The target is a glyoxalase from the Terrabacteria group.

Target sequence: MWPVDISAVYEDDVSAVFNFGNMSINLLSISEAYGLIHPRTVASPETGSRFQFTIRVDDVDAVCNELNIRGVTLLNGPMDRPWGIRSAAFTDPAGHAWEIAQQ

Starting binder, a 71-residue minibinder: STLEEDLEEILEIMQELQDALKGSDSFEEVIESMEETGEEIEEIAYELGDEDDVFVNIEFEFNNPLEARMF

Computed backbone of the complex, before any changes:
């Protein structure tokens, strides 16, 4: 059964965050999204991405090595981000953007 | 279609993904499930983006050992 109480747990000029237990949905201003998915563009359905999945992992460097072994090319990272986490990004074969973020 | 309705729909789709990942036996099955889920989410993300100029980040945790070793 889904919790139906939908209120932002954080909000500022460029984001609103909604938390649902093990999952969070973050609505970001388009201006902030480039840092997550570069060099892939934030765009219409035909030319870029309007969403990203984030997987929380214990060791982002280890996950990135495994992705590389499996032939996945990263968009960016792994690296320490200005917002205080270590993360990397990649696309799946359909072109959807994913982030691997270390807690 | 309100913000609440869109968020609830995303949550339902993501629960289906989590269930599918628990049953997955290979990296290829995981990727296929993620691709299918991404197609469903994409439509909702474009509706949200068209109305409010937003990009949608959906963060979740894999607790399946196979998934953790892959991601």
């Amino acid at each position: 059964m889904w919790p139906v109480d939908i209120s932002a747990v954080y909000e500022d000029d460029v984001s609103a965050v909604f938390n649902f237990g093990n999952m969070s949905i973050n609505l970001l201003s388009i201006s902030e999204a480039y840092g997550l998915i570069h060099p892939r563009t934030v765009a219409s359905p035909e030319t870029g991405s309007r969403f990203q999945f984030t997987i929380r992992v214990d060791d982002v460097d280890a996950v990135c090595n495994e992705l590389n072994i499996r032939g996945v090319t990263l968009l960016n990272g792994p690296m320490d981000r200005p917002w205080g986490i270590r993360s990397a990004a990649f696309t799946d074969p359909a072109g959807h953007a994913w982030e691997i973020a270390q807690q | 279609s309100t913000l609440e309705e869109d968020l609830e729909e995303i949550l339902e789709i993501m629960q289906e993904l989590q269930d599918a990942l628990k049953g997955s036996d290979s990296f290829e099955e995981v990727i296929e499930s993620m691709e299918e889920t991404g197609e469903e989410i994409e439509e909702i993300a474009y509706e949200l983006g068209d109305e409010d100029d937003v990009f949608v980040n959906i963060e979740f945790e894999f607790n399946n050992p196979l998934e953790a070793r892959m991601f």

All structures and binding effects described here are computational predictions; none has been measured in a laboratory.

### Design 1: positions 12, 55 and 59

What happens when E12→D/F55→I/E59→Q go into the starting binder together? E12, on helix 1, touches the target's W2. F55, on the binder's strand, lies against L28, A33, I37 and the S49–Q52 stretch. E59, further along that strand, forms a salt bridge with R56.

The trio is computed to be unfavorable, so the starting binder remains the incumbent. The new side chains cannot be placed reliably, so the contacts do not explain the result. Isoleucine is smaller than phenylalanine and has no aromatic ring, which may matter at position 55, but three mutations share the blame.

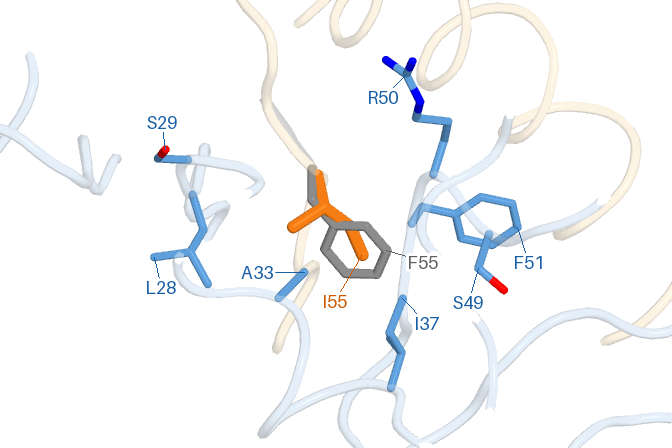
F55→I, with the old side chain in gray, the new one in orange and target residues including L28, I37 and F51 in blue. The close-ups each come from a single predicted structure, whose polar contacts are dashed; the text follows the consensus of the predictions, so the two can differ.

### Design 2: positions 35, 39 and 62

Now try E35→V/E39→N/F62→I. On helix 2, E35 sits against the target's D92, P93 and A94, with its negative charge close to that of D92, while E39 only grazes H96. F62, on the strand, covers I55. Does the target gain or lose a better partner?

It gains one: the combination is computed to be favorable and becomes the incumbent. V35 keeps all three neighbors, N39 now hydrogen-bonds to H96, and I62 still covers I55. Removing a negative charge from beside D92 probably helps, though the three mutations were not separated.

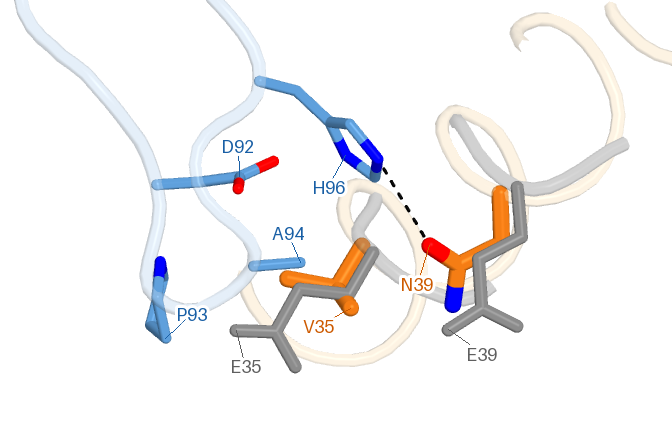
E35→V and E39→N beside the target's D92, P93, A94 and H96.

### Design 3: positions 8 and 57

How much does the length of a side chain matter at the strand's N57? Its backbone pairs with the target's N26, and its side chain hydrogen-bonds to T54. The mutations are E8→Y/N57→Q, with E8 resting on W2 from helix 1.

The pair is computed to be neutral, and the incumbent stays. Y8 touches W2 and I6. Q57 keeps the backbone pairing and hydrogen-bonds to N26 and Q52 instead of T54. Glutamine carries the same amide group as asparagine, which may be why one set of polar contacts can replace another.

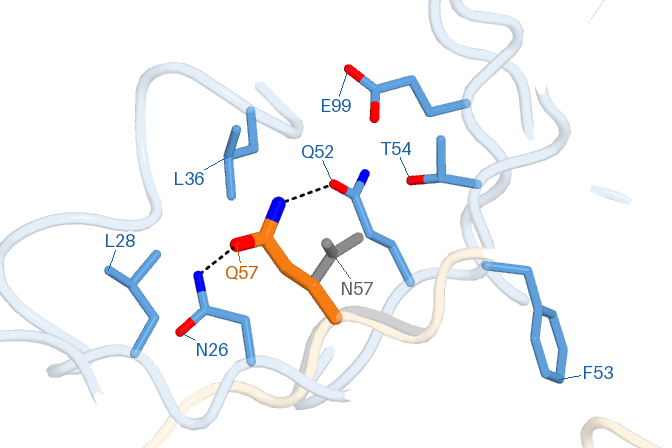
N57→Q near the target's N26, L36, Q52 and T54.

### Design 4: positions 53 and 59

Does the strand need its salt bridge? Consider D53→I/E59→Q. D53, in the loop before the strand, makes a backbone hydrogen bond with I30. E59 pairs with S24 through its backbone and reaches R56 and Q103 with its side chain.

Again the effect is computed to be neutral, and the incumbent holds. I53 trades its backbone bond for packing against I30. Q59 keeps the S24 pairing and hydrogen-bonds to R56, so a neutral polar group may be an adequate substitute for the charge here.

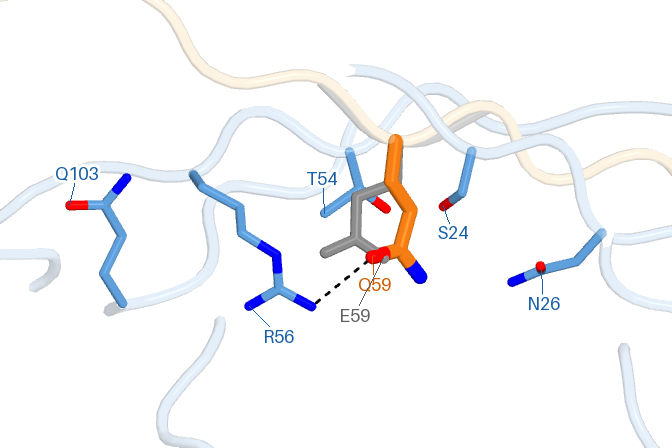
E59→Q near the target's S24, T54, R56 and Q103.

### Design 5: positions 48 and 55

What if position 55 turns polar? L48→N/F55→Q changes a helix 2 leucine that grazes the target's L27, along with the phenylalanine that lies among L28, A33, I37 and F51.

This one is computed to be strongly unfavorable, and the incumbent is kept. Neither new side chain has a dependable modelled position. A polar amide is probably a poor replacement for an aromatic ring among such greasy neighbors, but L48→N may contribute too.

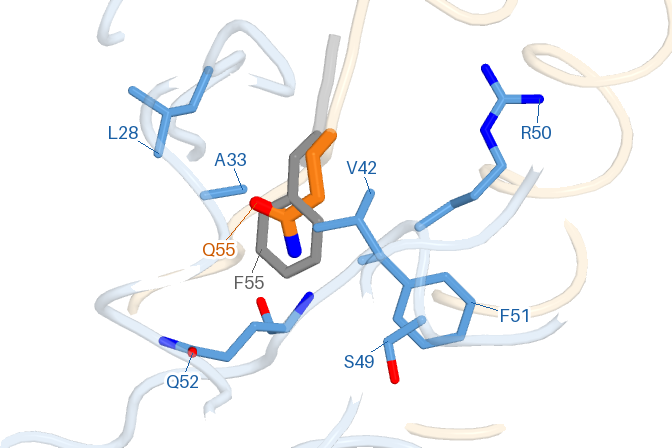
F55→Q near the target's L28, A33, R50 and F51.

### Design 6: positions 11 and 59

Can position 59 go without polarity altogether? In L11→I/E59→M, L11 on helix 1 touches the target's W2, F20 and M23, and E59 again brings its salt bridge to R56.

The answer is computed to be neutral, with no change of incumbent. I11 loses W2 but keeps F20 and M23. M59 holds the backbone pairing with S24 and still lies along T54 and R56. Methionine's long, flexible chain may make up for the missing charge.

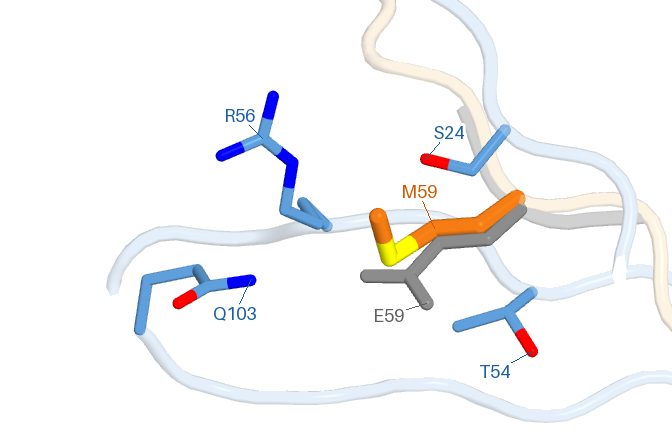
E59→M near the target's S24, T54, R56 and Q103.

### Design 7: positions 60 and 67

What is a strand phenylalanine worth? F60→G/E67→Y removes the side chain that meets the target's M23, F53, I55 and W98. It also replaces E67, a helix 3 residue whose negative charge lies near the target's D58.

The swap is computed to be unfavorable, and the incumbent survives. G60 keeps only a backbone bond with T54, while Y67 gains contact with I55. Glycine has no side chain to fill the space the ring occupied, which is the likely cost, although Y67 came along with it.

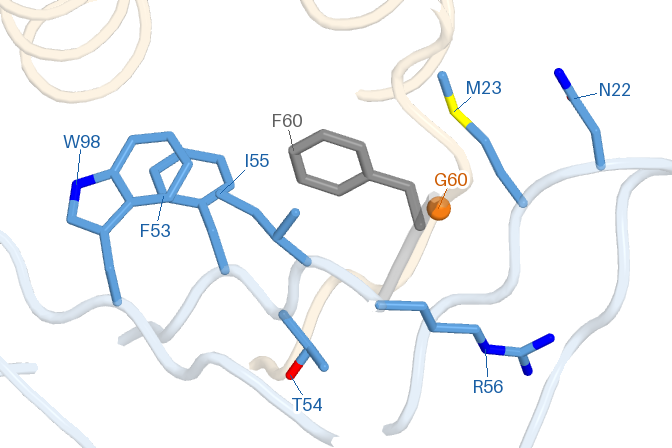
F60→G near the target's M23, F53, I55 and W98.

### Design 8: positions 41 and 67

Position 67 returns in I41→M/E67→Q. I41, on helix 2, rests on the target's F51 and F53; E67 is still near D58. Is a more flexible chain, paired with a neutral one, any use?

Yes: the pair is computed to be favorable and is the new incumbent. M41 touches the same two phenylalanines, and Q67 makes no lasting contact. Elsewhere, the binder's E42 gains a hydrogen bond to H96. Easing the repulsion near D58 may help, but the gain cannot be assigned to either mutation.

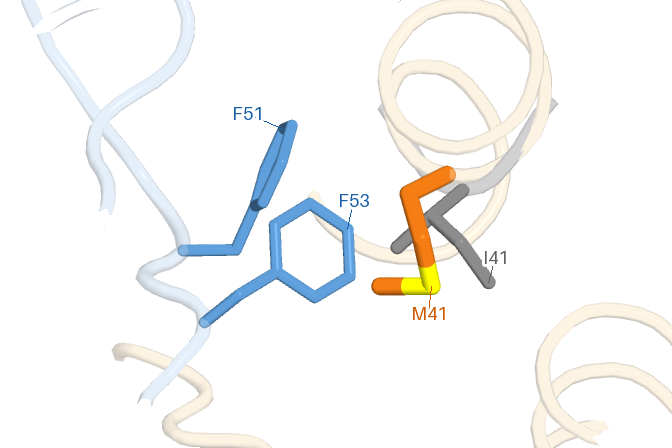
I41→M against the target's F51 and F53.

### Design 9: positions 27, 34 and 68

How particular is helix 2 about its methionine? F27→Y/M34→I/A68→D alters F27, which touches the target's L67 and R70; M34, which covers F90 and W98; and A68 on helix 3, which touches nothing.

The result is computed to be strongly unfavorable, leaving the incumbent in place. Y27 loses L67, I34 loses F90, and D68 remains without contacts. Isoleucine is shorter than methionine, which could explain the gap at F90, but not necessarily the whole penalty.

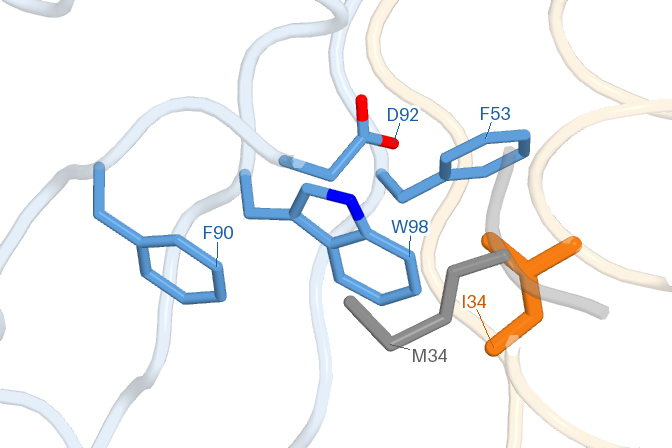
M34→I near the target's F90, D92 and W98.

### Design 10: position 34

Would leucine do better there? M34→L is made alone, so whatever follows belongs to this mutation. The methionine it replaces spans the target's F90 and W98.

Leucine is computed to be unfavorable, and M34 stays in the incumbent. L34 keeps W98 but loses F90, just as isoleucine did. The shorter side chain is the simplest explanation.

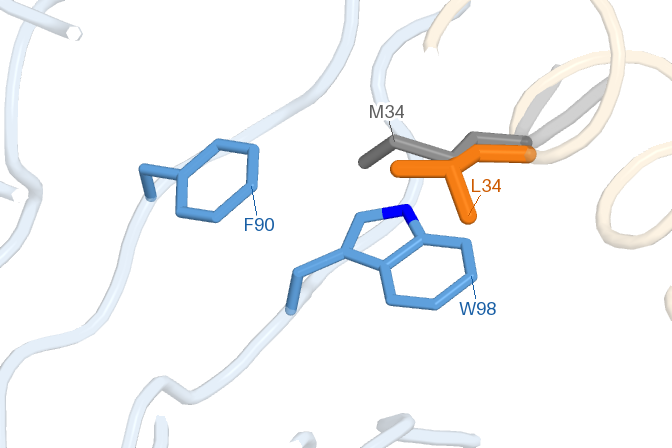
M34→L near the target's F90 and W98.

### Design 11: position 55

What about a larger ring at position 55? F55→W is another single mutation. The phenylalanine touches A33, I37 and S49–Q52, and its backbone pairs with L28.

Tryptophan is computed to be favorable and takes over as the incumbent. W55 keeps the L28 pairing, reaches T41, A43, S44 and P45, and adds a side-chain hydrogen bond to the backbone of S49. Its larger aromatic surface, with a polar N–H group, plausibly accounts for the gain.

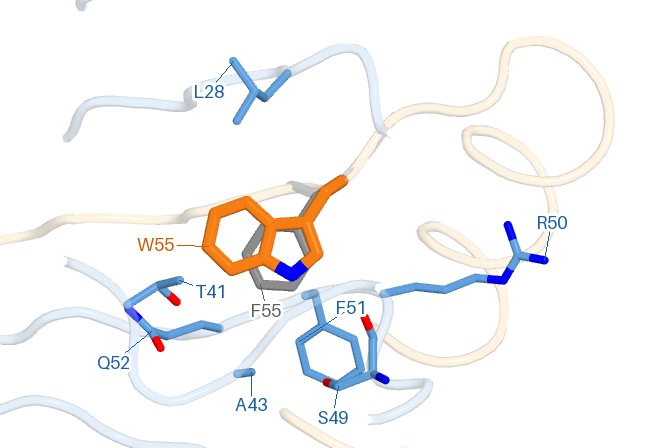
F55→W near the target's L28, T41, A43, S49 and F51.

### Design 12: positions 33 and 61

Can the strand accept a proline? In S33→A/E61→P, S33 on helix 2 touches nothing on the target. E61 pairs with N22 through its backbone and forms a salt bridge with R56.

The combination is computed to be unfavorable, and the incumbent stands. A33 is as free of contacts as S33 was. P61 touches N22 and R56 but loses both the backbone bond and the salt bridge. Proline has no charge to offer R56, a likely part of the cost.

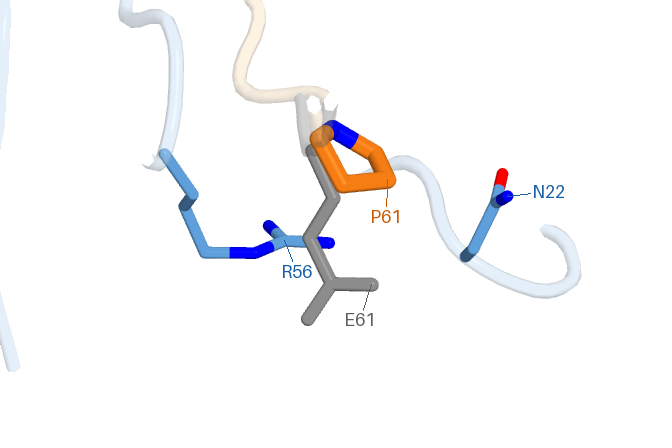
E61→P near the target's N22 and R56.

### Design 13: positions 4 and 61

Does the proline fare differently in other company? E4→R/E61→P pairs it with a change on helix 1, where E4 has no steady contact. E61 starts with the same bonds to N22 and R56.

It is once more computed to be unfavorable, so the incumbent is unchanged. R4 finds I6, but P61 again loses its backbone bond and salt bridge. The shared loss makes proline a reasonable suspect, though it was never tested alone.

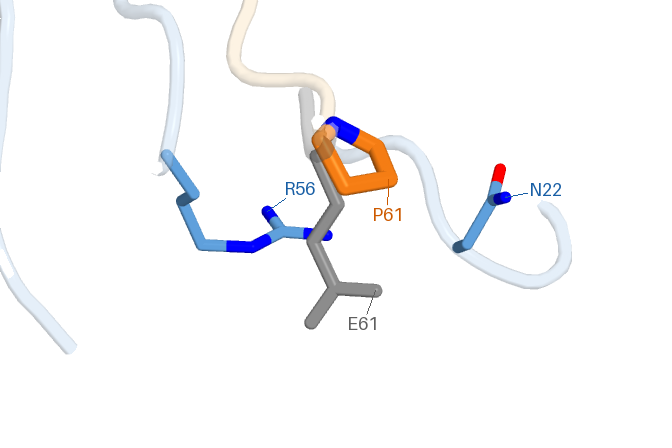
E61→P, in the design with E4→R, near the target's N22 and R56.

### Design 14: positions 7, 38 and 53

Can new contacts pay for old ones? L7→I/G38→H/D53→S touches three regions: L7 on helix 1 meets the target's F18 and I25, G38 on helix 2 grazes F51, F53 and H96, and the loop's D53 hydrogen-bonds to S31.

Overall, the exchange is computed to be unfavorable, and the incumbent remains. I7 adds I6 and F20, H38 settles on F51, F53, H96 and W98, and S53 bonds to R50 but no longer to S31. Serine's shorter, uncharged side chain may be a weaker anchor, yet the contacts alone do not settle the matter.

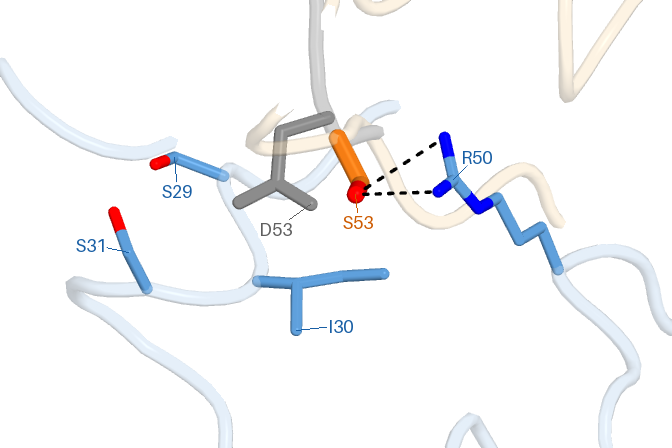
D53→S near the target's I30, S31 and R50.

### Design 15: positions 34, 44 and 58

If a larger ring suits position 55, does one suit position 58? M34→L/I44→V/I58→F puts it there. I58 touches the target's M23 and F53, M34 covers F90 and W98, and I44 on helix 2 makes no contact.

The trio is computed to be strongly unfavorable, and the incumbent keeps its place. F58 preserves its backbone bonds with Q52 and T54 and reaches I25 and F51, but loses M23. L34 loses F90 again. Phenylalanine's extra bulk may fit poorly here.

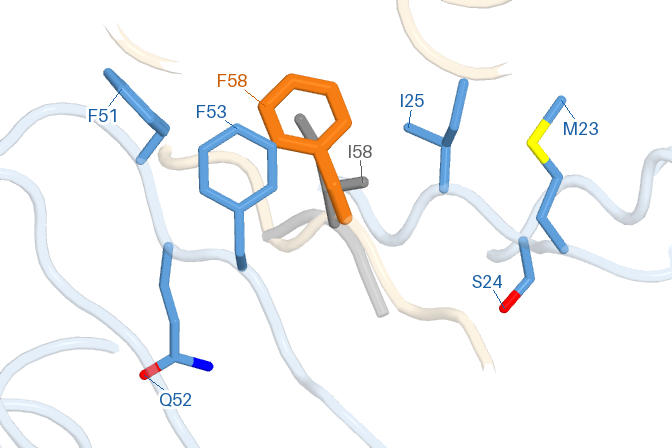
I58→F near the target's M23, I25, F51 and F53.

### Design 16: position 59

How small can position 59 become? E59→S, made alone, replaces the side chain that reaches T54 and forms the salt bridge with R56.

Even this is computed to be neutral, and the incumbent is retained. S59 keeps the backbone pairing with S24 and hydrogen-bonds to R56. A small polar group may be enough here.

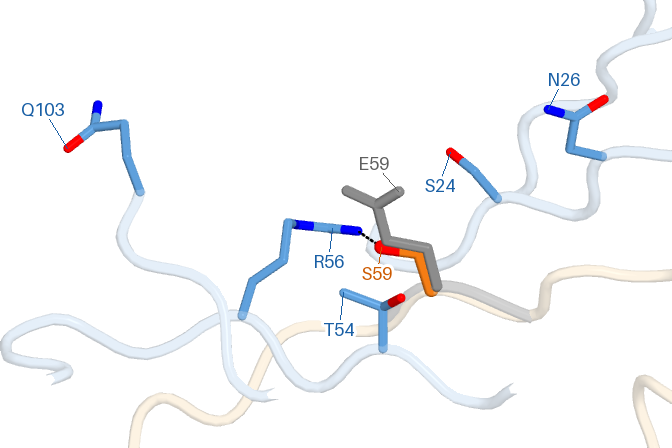
E59→S near the target's S24, T54 and R56.

### Design 17: positions 34 and 58

Was I44→V responsible for Design 15? M34→L/I58→F leaves it out, again replacing the methionine at F90 and W98 and the isoleucine at M23 and F53.

The pair is still computed to be strongly unfavorable, and the incumbent is untouched. F90 and M23 are lost as before, so I44→V is not needed for the poor result. Since M34→L alone had a smaller penalty, though in an earlier incumbent, the bulk of F58 probably adds to the harm.

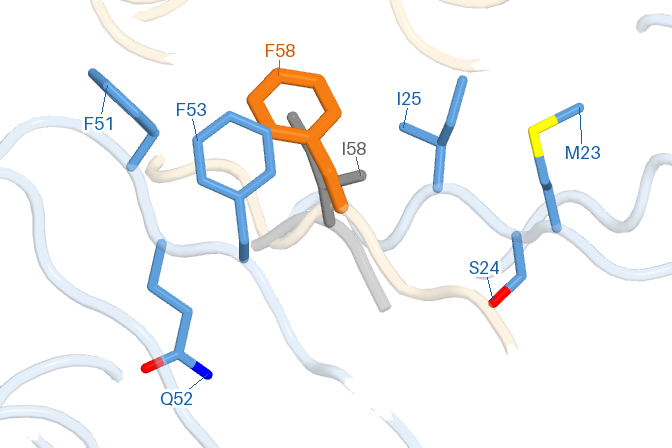
I58→F, in the design without I44→V, near the target's M23, I25, F51 and F53.

### Design 18: positions 39, 55 and 58

What if F58 is given more room by a smaller neighbor on the strand? N39→D/W55→F/I58→F tests this. N39 bonds to H96, W55 spans I37 to Q52, and I58 touches M23 and F53.

The design is computed to be strongly unfavorable, and the incumbent stays. D39 keeps its bond to H96, F55 gives up T41, A43, S44 and P45, and F58 loses M23 again. The smaller ring at 55 likely costs contact, but the blame is shared.

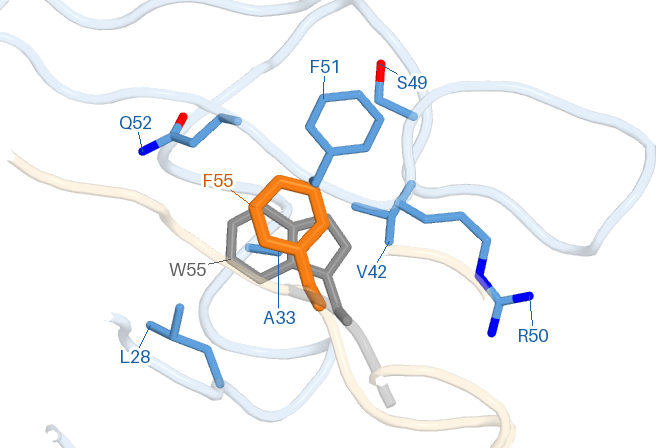
W55→F near the target's L28, A33, S49 and F51.

### Design 19: positions 55, 61 and 69

Could tyrosine stand in for tryptophan? W55→Y/E61→Y/R69→L also replaces E61, with its salt bridge to R56, and R69 on helix 3, which grazes E66.

This is computed to be unfavorable, and the incumbent holds. Y55 bonds to Q52 but loses T41, A43, S44 and P45. Y61 bonds to D58 without the salt bridge, and L69 touches R70. Tyrosine's smaller ring system may cover too little, though three mutations are involved.

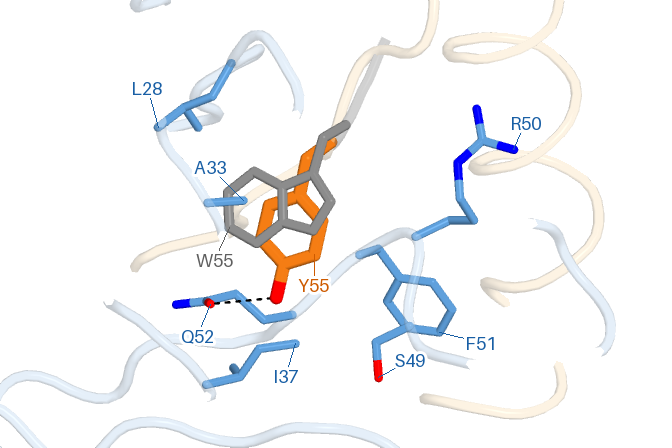
W55→Y near the target's I37, S49, R50 and Q52.

### The final design

Which binder is left standing? It is the one that gained W55 in Design 11, computed to be strongly favorable relative to the start. It carries E35→V/E39→N/I41→M/F55→W/F62→I/E67→Q.

Final sequence: STLEEDLEEILEIMQELQDALKGSDSFEEVIESMVETGNEMEEIAYELGDEDDVWVNIEFEINNPLQARMF

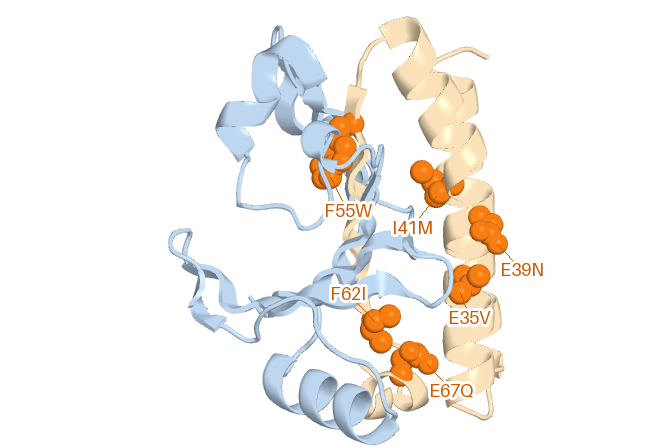
The whole complex, with the target in pale blue, the binder in pale orange and the changed side chains as orange spheres.

### What this target wants from a binder

The predictions favor a strand that pairs with the target's edge and a helix 2 that covers its greasy patches. Position 55 carries much of the interface and wants a large aromatic side chain, tryptophan above all: it beat phenylalanine in a direct swap, and every design with something else there in its place did worse. Position 34 wants methionine, long enough to reach both F90 and W98. Position 58 seems to want isoleucine, since all three designs with phenylalanine did far worse, always alongside other mutations.

Position 61 probably wants its glutamate, facing R56, and position 60 its phenylalanine, though neither was tested alone. Near D92, an uncharged side chain such as V35 looks preferable to a negative one, and N39 suits H96. Position 59 is forgiving: serine alone was neutral, as were glutamine and methionine in company.

What should be avoided? The predictions advise against shortening M34 or shrinking W55, and they raise doubts about extra bulk at 58 and proline at 61. They also show that a new contact does not guarantee a better binder.